# A nanobody against a Poribacteria peptidase A2 domain

An aspartate carries its negative charge on a loop beside a set of valine-rich strands. This is the site considered here, on a peptidase A2 domain-containing protein from a Poribacteria bacterium. Each reported effect is computed from a predicted structure; neither is measured.

Target: MLTFRYSRGEYPPAPYITLEITPSGRRRKPIRRRAKLDTGASLTVIPDTLPGRWRIDSVGTATLRAYNGQKSRRPVYVVDVIIGSKRFQDVSVTVAPRRNILLGRDILNQLRITLDGPLQIIDIHDV

Starting nanobody: QVQLQESGGGSVQPGGSLTLSCAASGYTFSALGMGWFRQAPGKENEGVAAINRSGGSTTYADSVKGRFTISRDNAKDTVYLRMNSLKPEDTAIYYCASGAANGRLGGAWFYWGQGTQVTVSS

Folding the sequences together gives this model.
């Protein structure tokens, strides 16, 4: 089990964890990133600077819907995500102009998670 | 432009067999996973089977394990669903989808076909 604290870098404070990420199929040291837990997202989103840093190509596109219903087409990449001892291989992700990862239901639905709002902590079980 | 086109649907008696095919175009087929989903009248969409981008890993819904087989041919940009021992409860519109490179039914699926009807009745 890993325990994390909500981030106070936004208001109201939001549940963030730290995870590692690396491009799939490459023998590359994973990098650490903060990730916001977002049950409203079906698809995990990574910072748009990472594909260039890794020199990887898009494998396709996905249409994303913003909160206001607007659609955009975004490139898709394939990455591995590591949370504690658990490795999620070949995760299909898209990109956005942001610093932190959005962790979507594609990963969240594979985890048992406790969000404790009053204590502002996150427990991720079985990792 | 991405297109997924299902074929092979039809009507069969209980215990019969069908093989569905899905031809893909407009993207790098071998880079993404493929899946089959179904929707019966008045029911929610259900994941049936999925296969990872290489074809080395498959996942099945409990309701179809042992009866259905997903496979893919990356040289022909085609995914298949062989359905044996069909039951009336398998009656649904079957949709081909692409997305989750790891072949998880609970992953993200970006491309969808129009569907093909499978009807199993006495």
């Amino acid at each position: 089990m890993l325990t994390f604290r909500y981030s106070r870098g936004e208001y109201p404070p939001a549940p963030y964890i730290t995870l590692e990420i690396t491009p799939s199929g490459r023998r590359r040291k994973p990098i650490r990133r903060r990730a916001k837990l977002d049950t409203g997202a079906s698809l995990t989103v990574i910072p748009d600077t990472l594909p260039g840093r890794w020199r990887i190509d898009s494998v396709g596109t996905a249409t994303l819907r913003a909160y206001n219903g607007q659609k955009s087409r975004r490139p898709v990449y394939v990455v591995d995500v590591i949370i504690g001892s658990k490795r999620f291989q070949d995760v299909s992700v898209t990109v956005a102009p942001r610093r932190n990862i959005l962790l979507g239901r594609d990963i969240l639905n594979q985890l048992r998670i406790t969000l404790d709002g009053p204590l502002q902590i996150i427990d991720i079980h079985d990792v | 432009q991405v297109q997924l086109q299902e074929s092979g649907g039809g009507s069969v008696q209980p215990g019969g067999s069908l093989t569905l095919s899905c031809a893909a175009s407009g993207y790098t087929f071998s880079a993404l996973g493929m899946g089959w989903f179904r929707q019966a009248p008045g029911k929610e969409n259900e994941g049936v089977a999925a296969i990872n981008r290489s074809g080395g890993s498959t996942t099945y819904a409990d309701s179809v394990k042992g009866r259905f087989t997903i496979s893919r041919d990356n040289a022909k940009d085609t995914v298949y669903l062989r359905m044996n021992s069909l039951k009336p409860e398998d009656t649904a519109i079957y949709y081909c989808a692409s997305g989750a490179a790891n072949g998880r039914l609970g992953g993200a699926w970006f491309y969808w076909g129009q569907g093909t009807q499978v009807t199993v009745s006495s």

Numbering runs sequentially along each chain and follows no antibody scheme. All mutations are in the binder, and each mutant is compared with the working design, the best so far.

## 1. Glycine in place of Leu32

Leu32, in CDR1, rests against the target's Val59. Where glycine replaces it, predicted affinity falls steeply. The mutant cannot be placed reliably on the target, probably because glycine removes a hydrophobic contact and loosens the loop. Leucine stays.

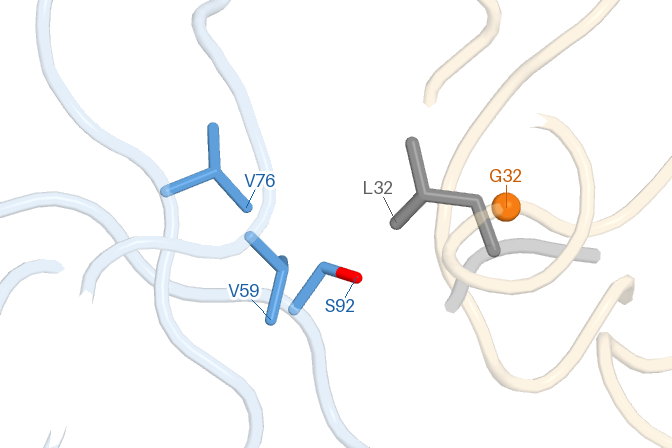
Glycine (orange) in place of the binder's Leu32 (gray), with target Val59, Val76 and Ser92 in blue. The close-ups each come from a single predicted structure, whose polar contacts are dashed; only those that persist from model to model count as bonds in the text.

## 2. Glycine in place of Ala31

The neighbouring Ala31 also lies against the target's Val59. One would expect the glycine mutant to bind more tightly than the working design. Gly31 only grazes target Val59 and Val78, so contacts do not explain the gain; the loop may settle more easily without the methyl group. The mutation is carried forward.

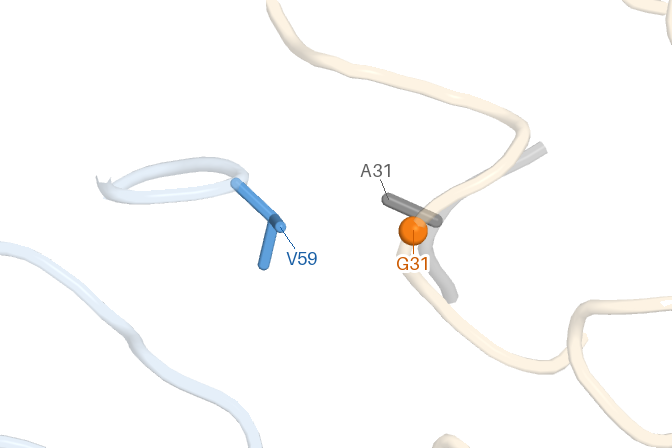
Glycine in place of Ala31, beside target Val59.

## 3. Isoleucine in place of Gly31, serine in place of Phe110

Gly31 skims the target's Val59 and Val78, while Phe110, in CDR3, sits among target Leu43, Ala62, Val76 and Ser92. Per the model, binding after the change to isoleucine and serine moves sharply downward. No dependable complex emerges. Either crowding at position 31 or loss of the ring from a largely nonpolar patch could be responsible. Neither mutation is kept.

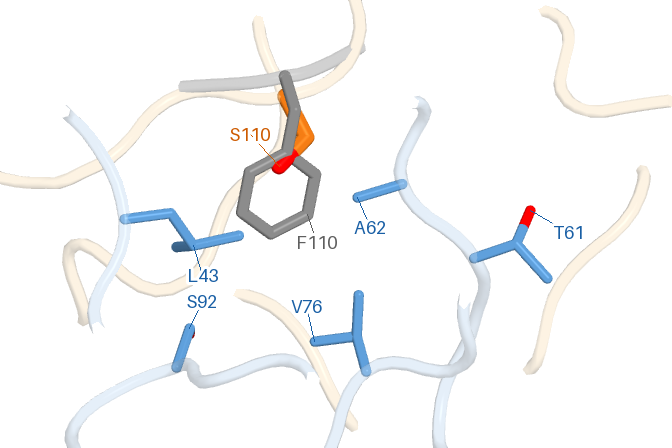
Serine in place of Phe110, overlaid on the earlier design's pose, with target Leu43, Ala62, Val76 and Ser92.

## 4. Methionine in place of Arg53, histidine in place of Asn102

Arg53, in CDR2, touches the target's Val78 and forms a salt bridge with its Asp90. Asn102, in CDR3, hydrogen-bonds to the target backbone at Gln89 and Asp90. Where both mutations are made, computed affinity drops greatly, and the binding mode becomes uncertain. The polar network around Asp90 is probably disrupted, though the two effects cannot be separated. Both mutations are discarded.

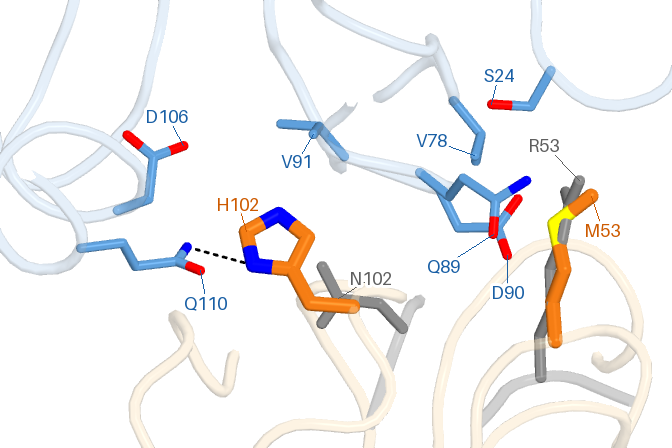
Methionine in place of Arg53 and histidine in place of Asn102, near target Val78, Gln89 and Asp90.

## 5. Proline in place of Ala100, valine in place of Ala108

These CDR3 alanines make only glancing contact, Ala100 with target Ser92 and Ala108 with target Ser42 and Leu43. One would expect the double mutant to bind far more tightly. Val108 now presses against Ser42 and Leu43, Pro100 still just brushes Ser92, and the binder's Arg53 settles against target Asp90. Valine plausibly fills a gap while proline stiffens the loop, but neither can be credited alone. Both enter the working design.

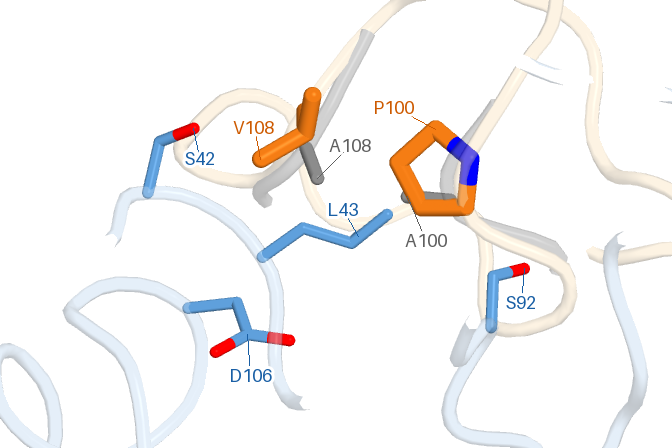
Proline in place of Ala100 and valine in place of Ala108, with target Ser42, Leu43 and Ser92.

## 6. Tryptophan in place of Phe110

Phe110 contacts the target's Leu43, Ala62, Val76 and Ser92. With tryptophan here, modelled binding moves far downward. The mutant finds no convincing placement, suggesting that the patch cannot accommodate the larger indole, aromatic though it is. Phenylalanine remains.

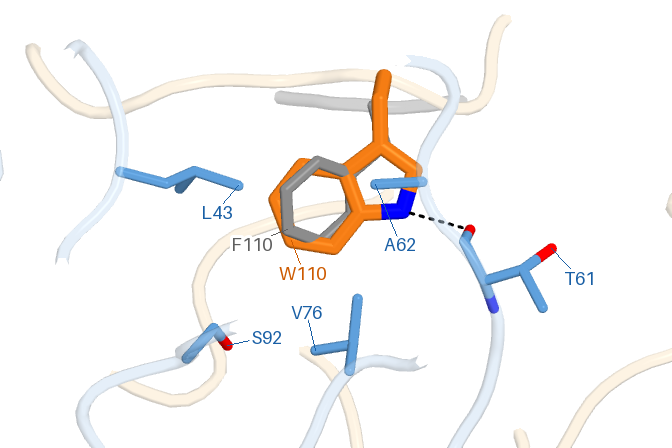
Tryptophan in place of Phe110, among target Leu43, Ala62, Val76 and Ser92.

## 7. Glutamine in place of Gly99

Gly99, in CDR3, hydrogen-bonds through its backbone to the target's Ser92. Where glutamine is introduced, predicted affinity plunges. The complex is too uncertain for contacts to be read. Glycine permits conformations and tight spaces that other residues resist, and the loop may depend on this. Glycine stays.

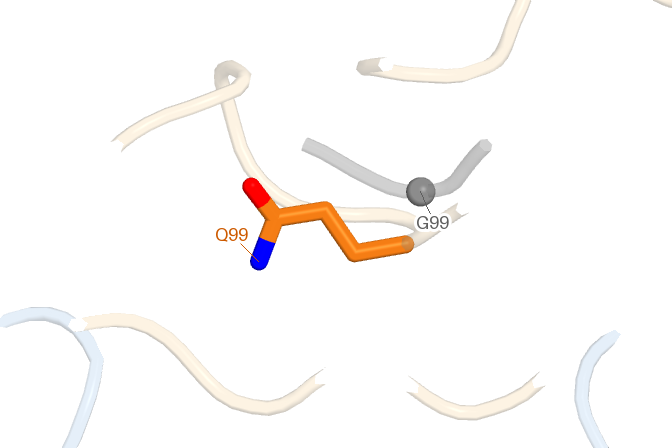
Glutamine in place of Gly99, with no target residue near enough to be drawn.

## 8. Alanine in place of Gly99

Alanine adds just a methyl group to the same glycine, the partner of target Ser92. This mutant is expected to bind much more weakly. The backbone hydrogen bond survives, but the binder's Arg53 loses contact with target Val78. Even a minimal side chain seems to disturb the arrangement of the loops, although these contacts hardly explain so large a loss. Glycine is retained.

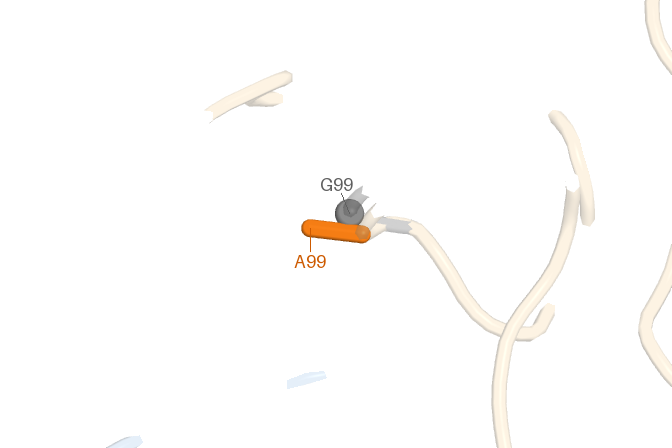
Alanine in place of Gly99, with no target residue close enough to show.

## 9. Aspartate in place of Thr28

In the working design, Thr28 of CDR1 lies against the target's Val59, and their backbones are hydrogen-bonded. Per the model, binding with aspartate moves downward. Asp28 keeps the packing but loses the bond. Elsewhere, the binder's Arg53 eases off target Asp90, Tyr111 exchanges packing for a hydrogen bond at target Thr61, and Arg104 gains a bond to the backbone of target Asp106. A carboxylate beside nonpolar valine may shift the whole fit. Threonine stays.

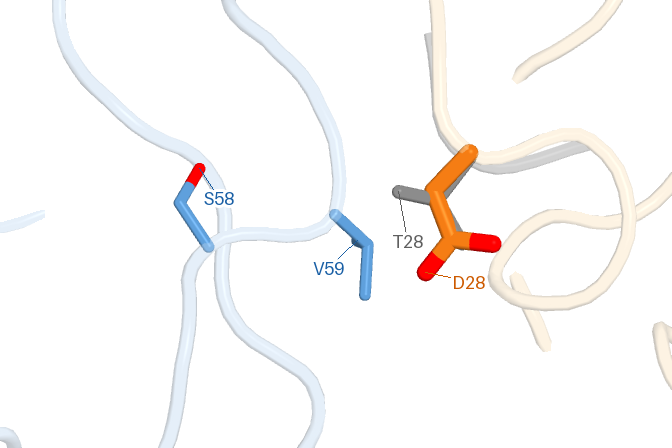
Aspartate in place of Thr28, beside target Ser58 and Val59.

## 10. Tryptophan in place of Tyr27

Tyr27, in CDR1, lightly brushes the target's Val59 and Gly60. Where tryptophan takes its place, predicted affinity climbs. The new ring's contact is just as light, but the binder's Arg104 gains a hydrogen bond to the backbone of target Asp106, and Tyr111 comes to rest on target Ala62. The benefit appears indirect, perhaps a small reseating of the loops. Trp27 is carried forward.

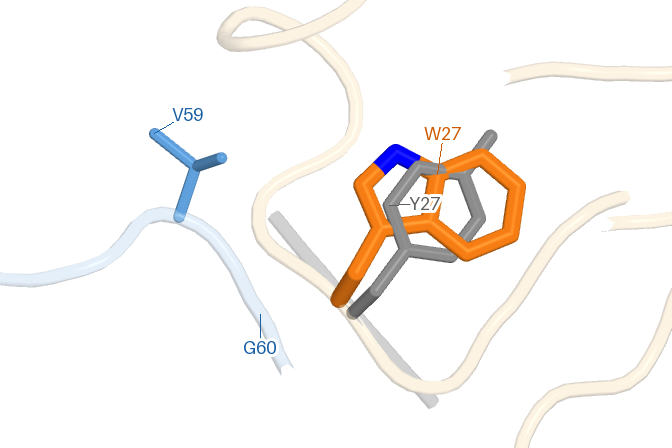
Tryptophan in place of Tyr27, near target Val59 and Gly60.

## 11. Alanine in place of Arg53

Arg53 lies against the target's Asp90 and pairs with its charge. One would expect the alanine mutant to bind far more weakly. It has no well-defined position on the target. Alanine, like the earlier methionine, cannot form a salt bridge, and this single mutation suggests that arginine's charge and reach matter in their own right. Arginine is kept.

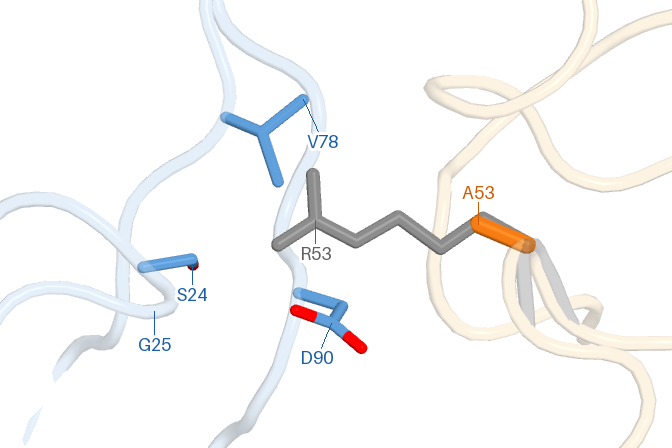
Alanine in place of Arg53, overlaid on the earlier design's pose, with target Ser24, Gly25, Val78 and Asp90.

## 12. Phenylalanine in place of Leu32, glutamine in place of Phe110

Leu32 meets the target's Val59, and Phe110 now rests on target Ala62 and Val76. After both mutations, modelled binding moves steeply downward, with no trustworthy geometry. Phenylalanine may be too bulky at one patch, or glutamine too polar at the other; their shares are unknown. Neither is adopted.

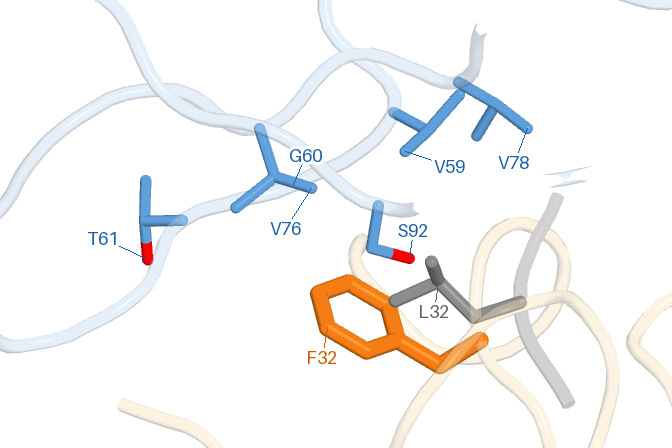
Phenylalanine in place of Leu32, with target Val59, Val76, Val78 and Ser92.

## 13. Asparagine in place of Tyr111

Tyr111, in CDR3, covers the target's Thr61 and Ala62 and hydrogen-bonds to the backbone of that threonine. Where asparagine is substituted, computed affinity falls sharply. Asn111 scarcely reaches either residue. The binder also loses hydrogen bonds from Gly99 to target Ser92 and from Asn102 to target Asp90, along with Arg53's packing against that aspartate. The long aromatic side chain probably braces the wider interface. Tyrosine remains.

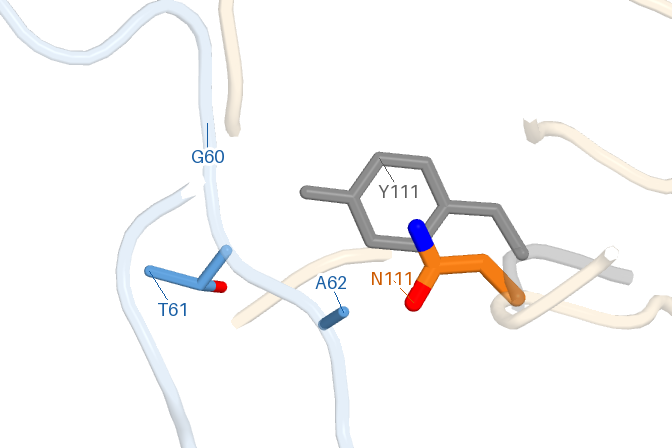
Asparagine in place of Tyr111, beside target Gly60, Thr61 and Ala62.

## 14. Threonine in place of Asn102

Asn102 hydrogen-bonds to the target backbone at Gln89 and Asp90, and also pairs with Asp90 main chain to main chain. The threonine mutant is expected to bind much more weakly. No reliable binding mode is found. Threonine is polar too, but its short, branched side chain probably cannot reproduce the amide's bonding geometry. Asparagine stays.

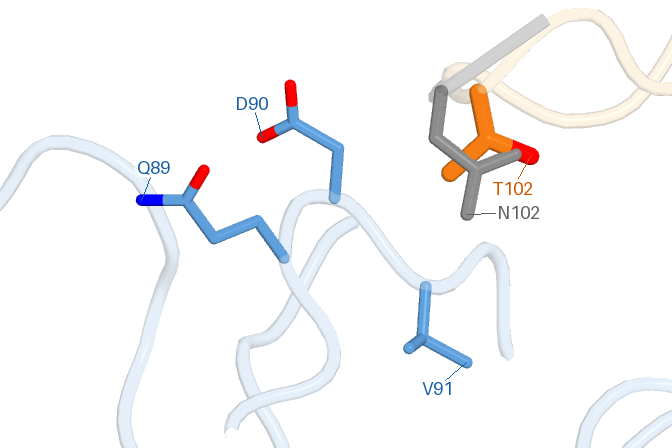
Threonine in place of Asn102, with target Gln89, Asp90 and Val91.

## 15. Arginine in place of Gly99

Gly99 still offers its backbone to the target's Ser92. Per the model, binding with arginine here moves far downward, and the docking is indeterminate. Since small, polar and charged replacements all fare poorly, the likely difficulty is having a side chain at all. The working design is unchanged.

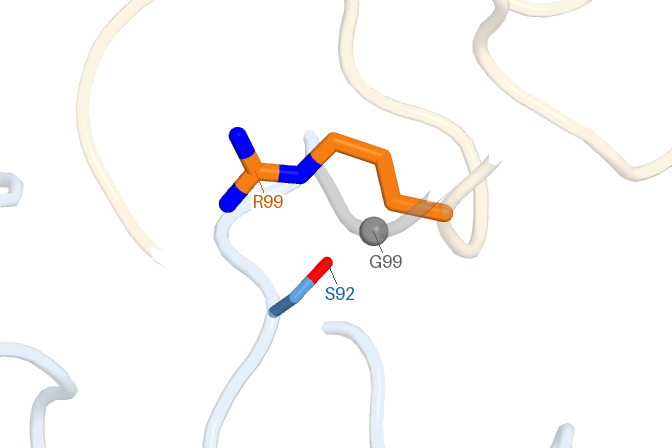
Arginine in place of Gly99, near target Ser92.

## 16. Asparagine in place of Thr28

Thr28 holds the target's Val59 by packing and a backbone hydrogen bond. Where asparagine replaces it, predicted affinity is essentially preserved, as are both interactions. Asparagine resembles aspartate in shape but is neutral, which points to negative charge as the likely cause of the earlier loss. With no clear gain, threonine stays.

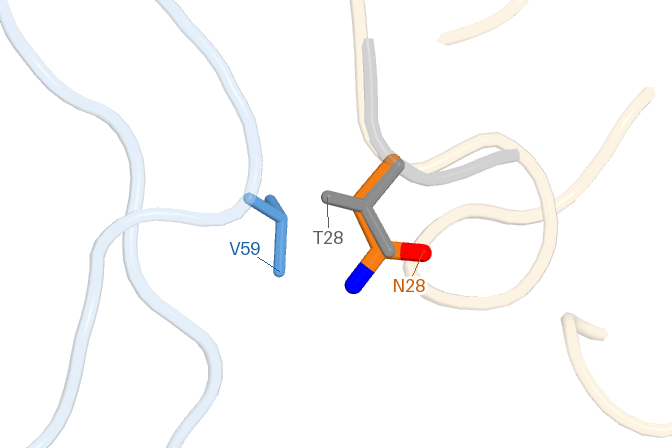
Asparagine in place of Thr28, beside target Val59.

## 17. Lysine in place of Thr28

Lysine brings length and positive charge to where Thr28 meets the target's Val59. One would expect this mutant to bind about as tightly as the working design. Packing and the backbone bond persist, suggesting that this position acts mainly through its main chain. Threonine is retained.

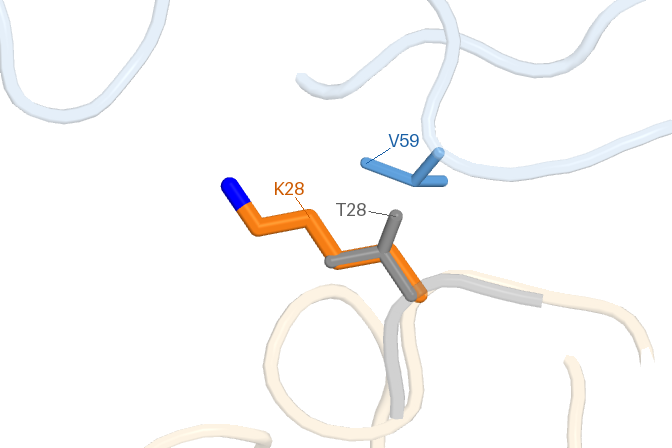
Lysine in place of Thr28, beside target Val59.

## 18. Glycine in place of Ala101, phenylalanine in place of Val108

In CDR3, Ala101 nestles against the target's Val78 and Asp90 and bonds through its backbone to target Ser92. Val108 meets target Ser42 and Leu43. After both mutations, modelled binding moves sharply downward, and no credible complex results. Glycine may cost packing and rigidity, or phenylalanine may overfill the space that valine occupies; the pair does not distinguish these. Neither is kept.

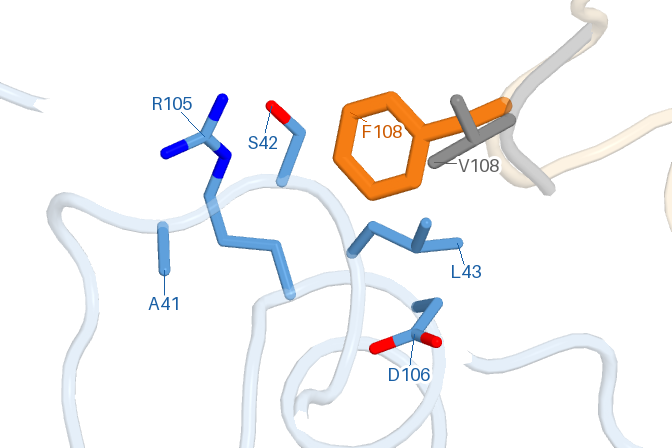
Phenylalanine in place of Val108, overlaid on the earlier design's pose, with target Ser42, Leu43, Arg105 and Asp106.

## What the target asks of a binder

The best design overall is mutant 10, which carries Trp27, Gly31, Pro100 and Val108 and is predicted to bind far more tightly than the starting nanobody.

Final sequence: QVQLQESGGGSVQPGGSLTLSCAASGWTFSGLGMGWFRQAPGKENEGVAAINRSGGSTTYADSVKGRFTISRDNAKDTVYLRMNSLKPEDTAIYYCASGPANGRLGGVWFYWGQGTQVTVSS

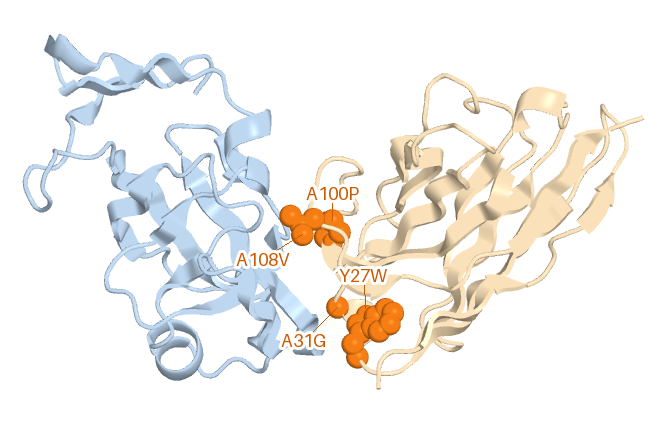
The final complex, with the target pale blue, the binder pale orange and side chains that differ from the start as orange spheres.

The predictions favor a binder that meets the target's Asp90 loop with precise polar chemistry: arginine at 53 for the salt bridge and asparagine at 102 for the target backbone, with Ala101 packed alongside. Over the target's strands they favor well-fitted hydrophobic groups, with the binder's Leu32 on Val59, its Phe110 on Ala62 and Val76, and its Tyr111 on Thr61 and Ala62.

Loop shape appears to matter too. The predictions prefer glycine at binder positions 31 and 99, tryptophan at 27, and proline at 100 together with valine at 108, which reaches target Ser42 and Leu43. Position 28 accepts threonine, asparagine or lysine, each preserving the backbone bond to target Val59.

They disfavor aspartate at 28, a side chain at 99, threonine at 102, a larger ring at 110, and shortened side chains at 32, 53 or 111. The predicted gains all come from positions with modest contact, while the established anchors are best left as they are.